Substitutions in a minibinder against a DUF721 domain-containing protein

The target is a DUF721 domain-containing protein from unclassified Acidobacteriota.

Target sequence: MRQFPAAGVNRLNEMVKAVRRRQGWGDISAVVDPPLRPEHPPVLRLEKSGTTLCVPIDVRAVEQAMRTGQESPLLVEIKQGFLRILKAAERREKVFRPAGPPRKGRSF

Starting binder sequence: SAEEAFENLINMSNGIEFAKKNKGPAYVELNGRPKKLDLKEFKEEFEKNKKIAEKELGDSPEDQELISEIEEDVKEVEQ

Structure prediction before any mutation:
Amino acid sequence: MRQFPAAGVNRLNEMVKAVRRRQGWGDISAVVDPPLRPEHPPVLRLEKSGTTLCVPIDVRAVEQAMRTGQESPLLVEIKQGFLRILKAAERREKVFRPAGPPRKGRSF
Amino acid sequence: SAEEAFENLINMSNGIEFAKKNKGPAYVELNGRPKKLDLKEFKEEFEKNKKIAEKELGDSPEDQELISEIEEDVKEVEQ
Repeated sequence: MRQFPAAGVNRLNEMVKAVRRRQGWGDISAVVDPPLRPEHPPVLRLEKSGTTLCVPIDVRAVEQAMRTGQESPLLVEIKQGFLRILKAAERREKVFRPAGPPRKGRSF
Repeated sequence: SAEEAFENLINMSNGIEFAKKNKGPAYVELNGRPKKLDLKEFKEEFEKNKKIAEKELGDSPEDQELISEIEEDVKEVEQ
């Protein structure tokens, strides 16, 4: 298995920032961590409203983006990661949000 | 705690999807620590966190839905 290069992590972080900016997801903290071991995928760490999600990124998509400039598969994975943290944060909010002042006619 | 268990379950949902896609281990953050889990280890951690969540959260529809999604994905990986 090839070692994941440090330049790939930097590229991933730049793409993540661009996606976050373009989509208007500035309230989401998003950082790519380098793999702990050479054979592990890099991890996109997302945080919103106290919810943290770690999304492993397919190394093949990263290599394709770096080697050929074809970024579409990687952009899909990054966008999916953001969509998952949004859903996760919403789920957590529905479960653990203290009932503040009771809402009249509270819906589910 | 119930919050930690629920957060673990959220991470496990994402990790099992990755394992399914790549036919490999699940990469999951549990209690703030990144872990690489094979299917047996994943199932053990899942049951542990599921028990905590069910005990503390009761019949929460959101928690039950998340648990069901993970159970479905585990079955798919076992195939």

All structures and outcomes here are computed predictions, and none has been tested experimentally.

1. Q: What does N14V do in the binder's first helix?

A: The variant performs about the same in silico, and the parent sequence stays. Binder Asn14 lies against target Leu53 and hydrogen-bonds to Arg84. Valine cannot form that bond, but it keeps the Leu53 contact and reaches target Ala88. The pose shifts, adding contacts with target Phe96 and Phe108 while breaking salt bridges to Arg92 and Glu77, so gains and losses may cancel.

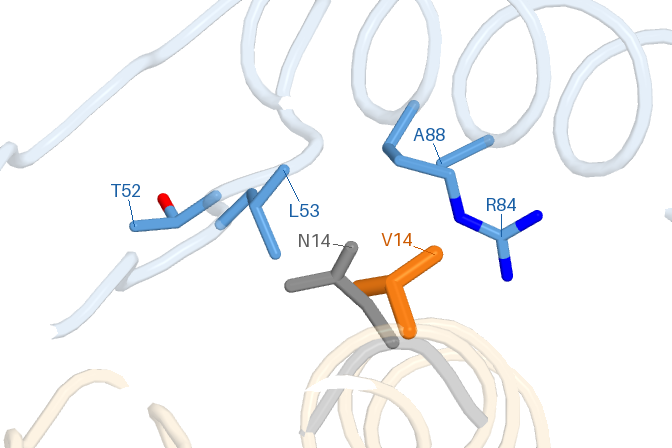
N14V with the old binder laid onto the new pose, showing the old side chain in gray, the new in orange, and target Thr52, Leu53, Arg84 and Ala88 in blue. In every panel, a dashed line is a polar contact in that particular model; the text counts only contacts that most of the models share.

2. Q: How does N11M/S13M fare in the same helix?

A: It underperforms badly in silico and is dropped. Binder Asn11 hydrogen-bonds to the backbone of target Cys54, and binder Ser13 to target Arg84. Methionine is poorly suited to replace either bond, which may explain the loss, though the variant cannot be placed reliably on the target.

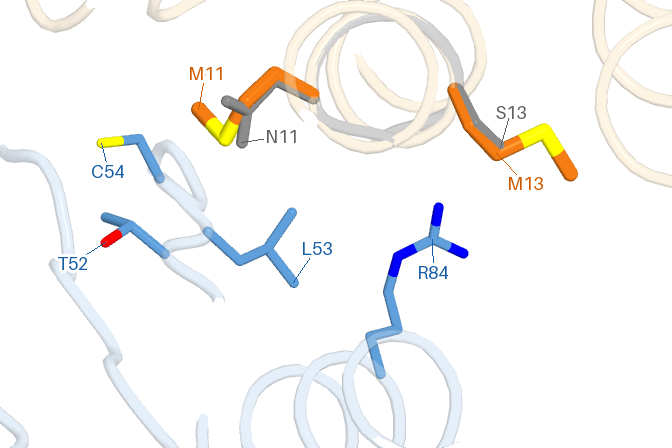
N11M/S13M laid onto the earlier design's pose, with target Thr52, Leu53, Cys54 and Arg84.

3. Q: What follows from Y27I in the binder's first strand?

A: The modelled interface deteriorates sharply, so tyrosine stays. Binder Tyr27 rests against target His40, Pro41 and Pro56. The isoleucine variant has no dependable pose, but a branched side chain is plausibly a poor substitute for a flat aromatic face among these rings.

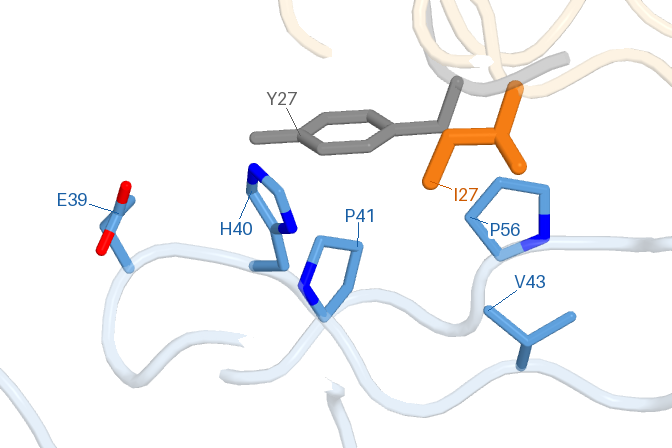
Y27I beside target Glu39, His40, Pro41, Val43 and Pro56.

4. Q: What is the effect of F6E in the first helix?

A: The variant underperforms in silico and is set aside. Binder Phe6 nestles among target Arg91, Arg92, Val95 and Phe96. Glutamate might seem a match for the arginines, but it probably sacrifices nonpolar packing against their long stems and the two hydrophobic residues. Its actual placement is uncertain.

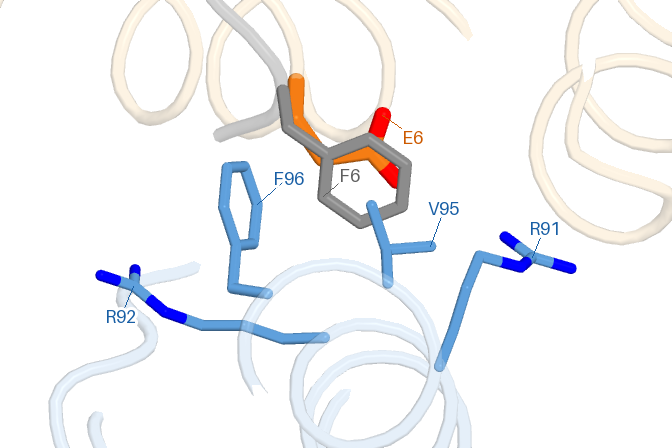
F6E among target Arg91, Arg92, Val95 and Phe96.

5. Q: How does N11D/L57A compare with the parent sequence?

A: The modelled interface deteriorates, and neither substitution is kept. Aspartate lacks the hydrogen-bond donor that binder Asn11 can offer the target's Cys54 backbone. In the binder's second helix, alanine removes most of the leucine that meets target Val95 and Phe96. Either change could matter, and no trustworthy pose emerges.

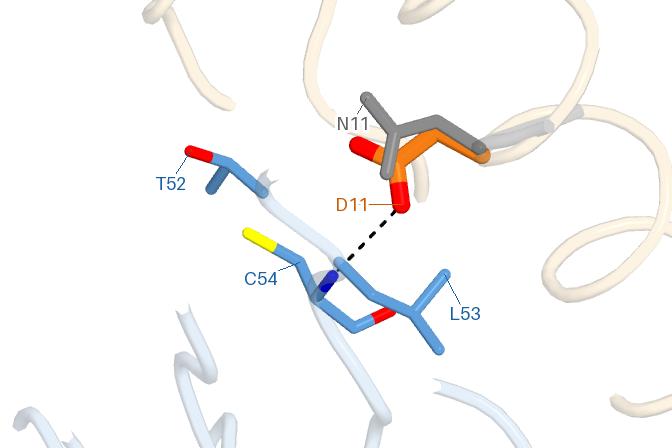
N11D next to target Thr52, Leu53 and Cys54.

6. Q: What happens with E3D/L57F?

A: This pair underperforms in silico, leaving the parent sequence in place. Binder Glu3 forms a salt bridge with target Arg92 and touches Phe96, and aspartate may be too short to do both. Phenylalanine at binder position 57 could instead crowd target Val95 and Phe96. With the pose unresolved, both explanations are tentative.

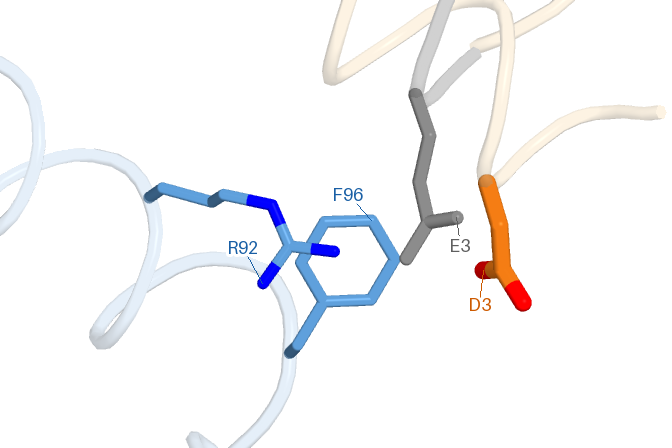
E3D near target Arg92 and Phe96.

7. Q: How does the design respond to Y27G?

A: The modelled interface deteriorates greatly, and the variant is discarded. Glycine leaves no side chain to cover target His40, Pro41 and Pro56, and it may also loosen the binder's strand. No reliable pose is found. Together with Y27I, this suggests that the site depends on tyrosine's size and shape.

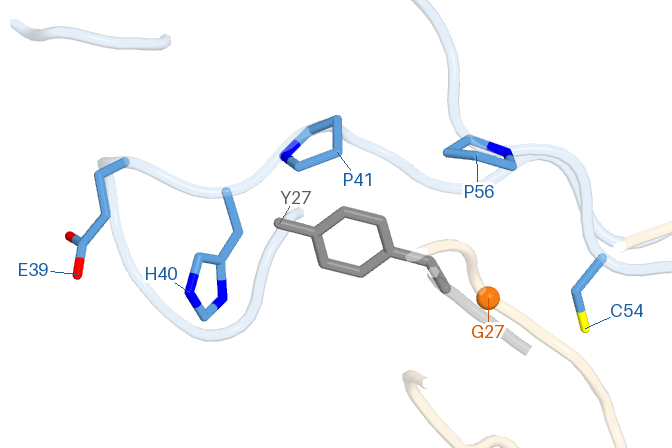
Y27G with target Glu39, His40, Pro41, Cys54 and Pro56.

8. Q: What comes of A2K/N14W, both in the first helix?

A: It underperforms in silico and is not retained. Lysine brings a charge to where binder Ala2 touches target Phe96, while tryptophan puts a large ring where binder Asn14 fits between target Leu53 and Arg84. Crowding is a reasonable guess, but the binder's position is uncertain and neither substitution is tested alone.

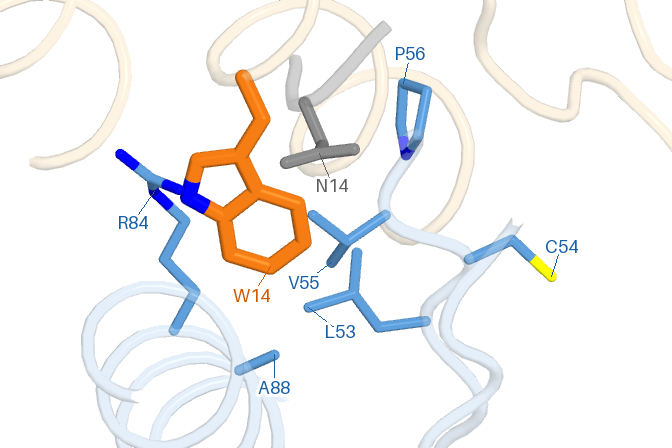
N14W with target Leu53, Cys54, Val55, Pro56, Arg84 and Ala88.

9. Q: What does D63V do in the binder's third helix?

A: The modelled interface improves greatly, and this variant becomes the parent sequence. Binder Asp63 has no consistent contact with the target, whereas valine settles against target Val95. Replacing a charge with a nonpolar group probably extends the hydrophobic patch formed by binder Phe6 and Leu57. Binder Glu62 also gains a salt bridge to target Arg91, and binder Phe18 reaches target Ile57.

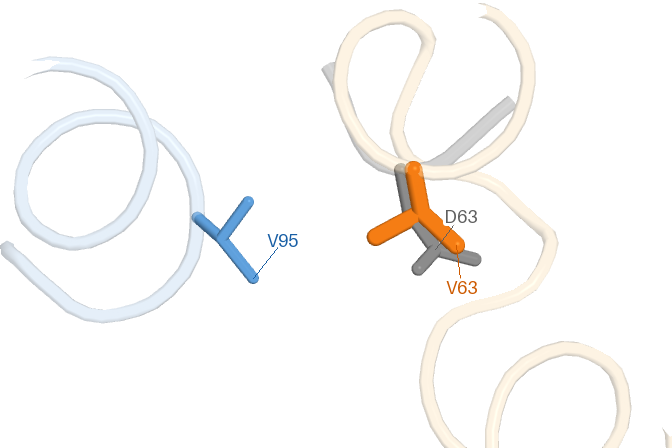
D63V beside target Val95.

10. Q: How does N11H/L66K fare on this parent sequence?

A: It underperforms by a wide margin in silico and is dropped. At binder position 11, the hydrogen bond moves from the backbone of target Cys54 to that of Thr52. Binder Leu66 lies along target Arg91, and lysine there brings two positive charges together. Repulsion may contribute, and binder Phe6 also loses contact with target Arg91 and Arg92.

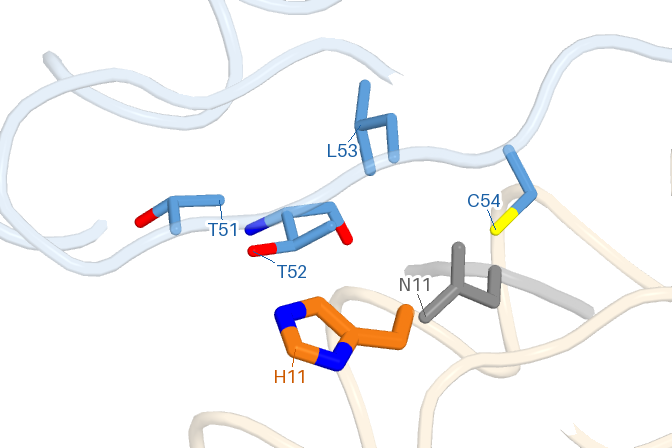
N11H alongside target Thr51, Thr52, Leu53 and Cys54.

11. Q: What is the result of E7F/P34I?

A: The variant is roughly level in silico, so the parent sequence stands. Binder Glu7 gives up its salt bridge with target Arg92 for phenylalanine packing against Thr51 and Arg92. In the binder's second strand, isoleucine meets target Val43 and Cys54, whereas Pro34 touches target Leu36. The new packing may only offset the losses, which include binder Lys21's salt bridge to target Asp58.

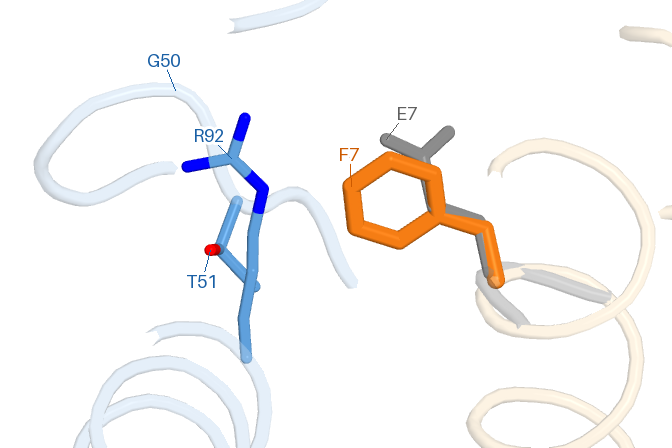
E7F near target Gly50, Thr51 and Arg92.

12. Q: Where does E17D/P34V leave the design?

A: Its computed standing is essentially unchanged, and the pair is not adopted. Aspartate at binder position 17 preserves the salt bridge to target Arg84, suggesting that either acid can reach. Binder Val34 loses proline's contact with target Leu36 and finds no lasting replacement. Contacts with target Asp58 and His40 also disappear, apparently at little net cost.

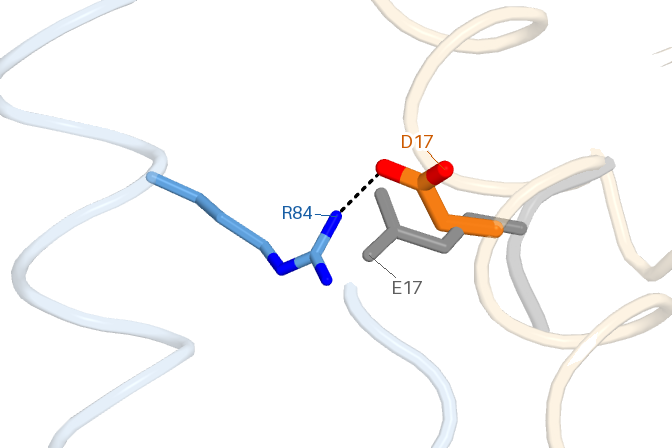
E17D beside target Arg84.

13. Q: What does F6Y/S60F do?

A: The modelled interface deteriorates severely, and both substitutions are rejected. Binder Tyr6 keeps phenylalanine's contacts with target Arg91, Arg92 and Phe96 but loses Val95. Binder Phe60 now presses on that valine, which the loop serine only grazes, and binder Glu62 loses its contacts with target Arg91 and Val95. The added hydroxyl, the new ring or both may disrupt a closely fitted patch.

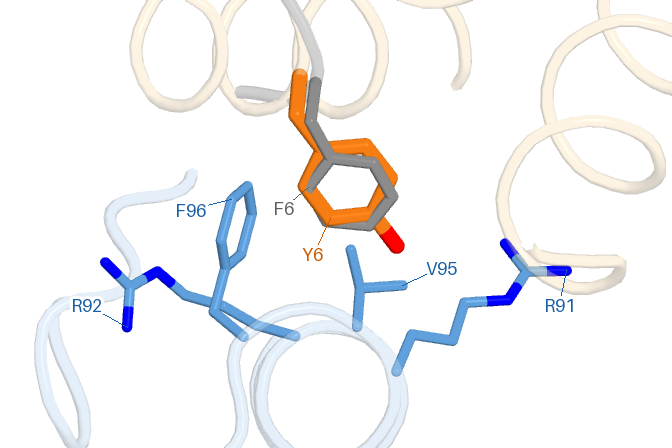
F6Y among target Arg91, Arg92, Val95 and Phe96.

14. Q: What happens with N14V/P34M?

A: The variant outperforms the parent sequence in silico and replaces it. Binder Asn14, here hydrogen-bonded to target Arg84 and the Cys54 backbone, gives way to a valine that fits against target Leu53, Val55 and Arg84. Binder Met34 reaches target Val43 in place of Leu36. Both nonpolar side chains seem suited to these target strands. N14V alone is neutral in the starting design, but the background now differs, so neither substitution can take sole credit.

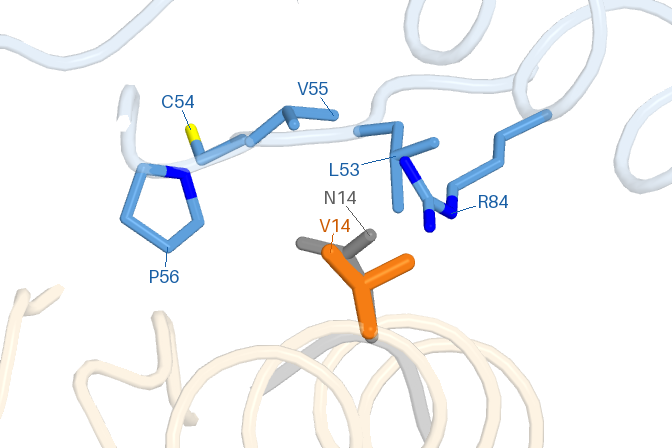
N14V with target Leu53, Cys54, Val55, Pro56 and Arg84.

15. Q: How does A2W/N22D compare?

A: It underperforms heavily in silico and is not carried forward. Binder Asn22 hydrogen-bonds to target Arg60; aspartate makes a salt bridge there but also approaches target Asp58, which may repel it. Binder Trp2 covers target Phe96, which alanine only brushes. Binder Leu57 loses Phe96, and binder Val63 and Glu3 lose target Val95 and Arg92 respectively, so the large ring may be displacing its neighbours.

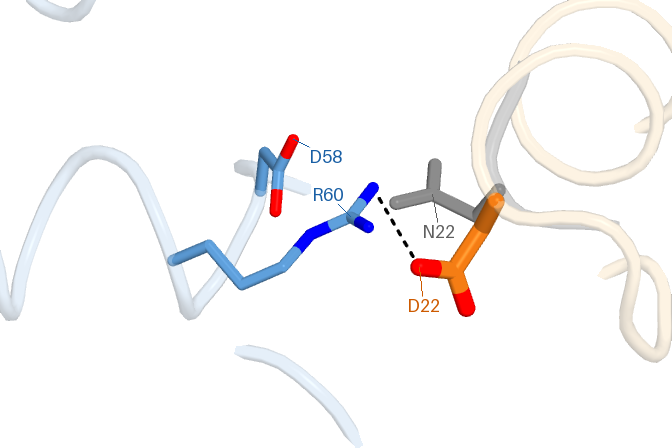
N22D near target Asp58 and Arg60.

16. Q: What is the effect of I10L/E29S?

A: The modelled interface improves, and both substitutions enter the parent sequence. Their partners stay the same, target Ala88 for binder Leu10 and target Cys54 for binder Ser29, so the direct contacts do not explain the gain. Nearby, binder Glu7 and Asn11 gain hydrogen bonds to the backbone of target Thr52, although binder Glu62 loses a salt bridge to target Lys94. The pair may let the first helix sit better against the target strand.

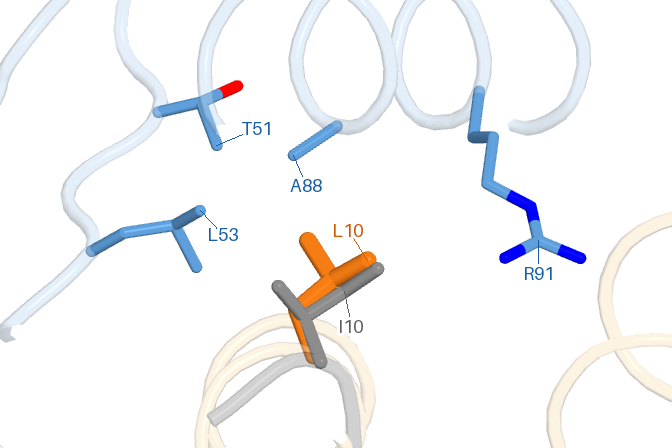
I10L with target Thr51, Leu53, Ala88 and Arg91.

17. Q: What comes of Y27A/S29Y in the first strand?

A: The variant underperforms in silico, and the parent sequence is kept. Binder Ala27 still touches target Pro41 and Pro56 but no longer reaches His40, while binder Tyr29 meets target Cys54 just as serine does. Binder Glu7 also loses its contacts with target Thr52. A tyrosine two positions along apparently cannot stand in for Tyr27.

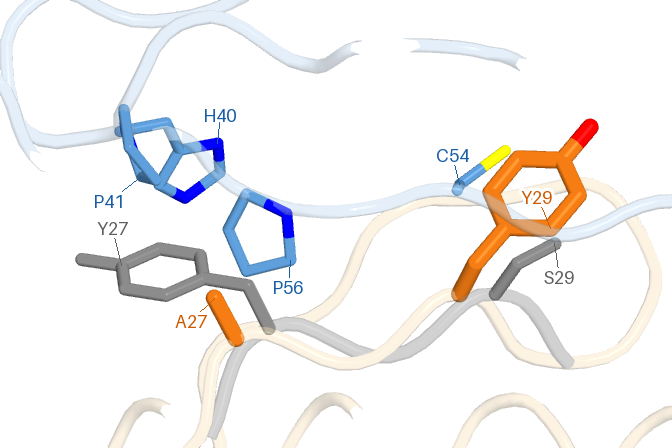
Y27A/S29Y beside target His40, Pro41, Cys54 and Pro56.

The best design overall carries I10L/N14V/E29S/P34M/D63V. It far outperforms the starting binder in silico, and its interface is predicted with confidence.

Final binder sequence: SAEEAFENLLNMSVGIEFAKKNKGPAYVSLNGRMKKLDLKEFKEEFEKNKKIAEKELGDSPEVQELISEIEEDVKEVEQ

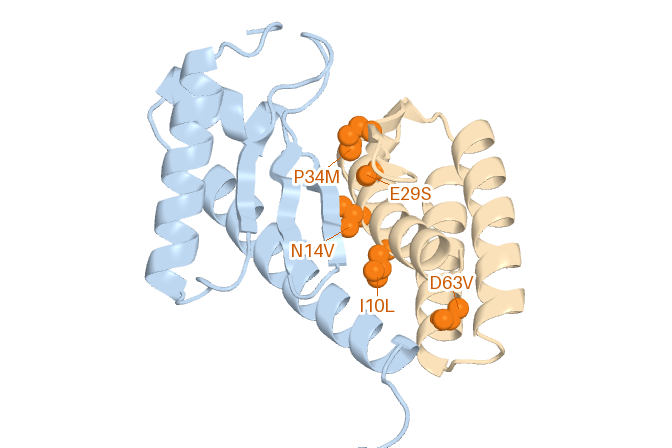
The whole final complex, with the target in pale blue, the binder in pale orange and the side chains that differ from the start as orange spheres.

The predictions favor a binder that covers target Val95 and Phe96 with closely fitted nonpolar side chains: Phe6, Leu57 and Val63, the last giving the only large gain from a single substitution. They also favor aromatic rings, binder Tyr27 and Phe18, against target Pro41 and Pro56. Between these patches, binder Leu10, Val14 and Met34 supply aliphatic packing and the small Ser29 sits by target Cys54, though their benefit is seen only in pairs.

Among polar contacts, the favored design keeps binder Glu7 and Asn11 hydrogen-bonded to the backbone of the target's Thr52 to Cys54 strand, and a neutral Asn22 beside target Arg60. Binder acids meet the target's arginines: Glu3 with Arg92, Glu17 with Arg84, and Glu62 and Glu69 with Arg91.

The clearest changes to avoid are removing the ring at binder position 27 and putting an acid at position 6. Paired substitutions also argue, less directly, against replacing Asn11, adding large rings around target Val95 and Phe96, and placing like charges next to target Arg91 or Asp58.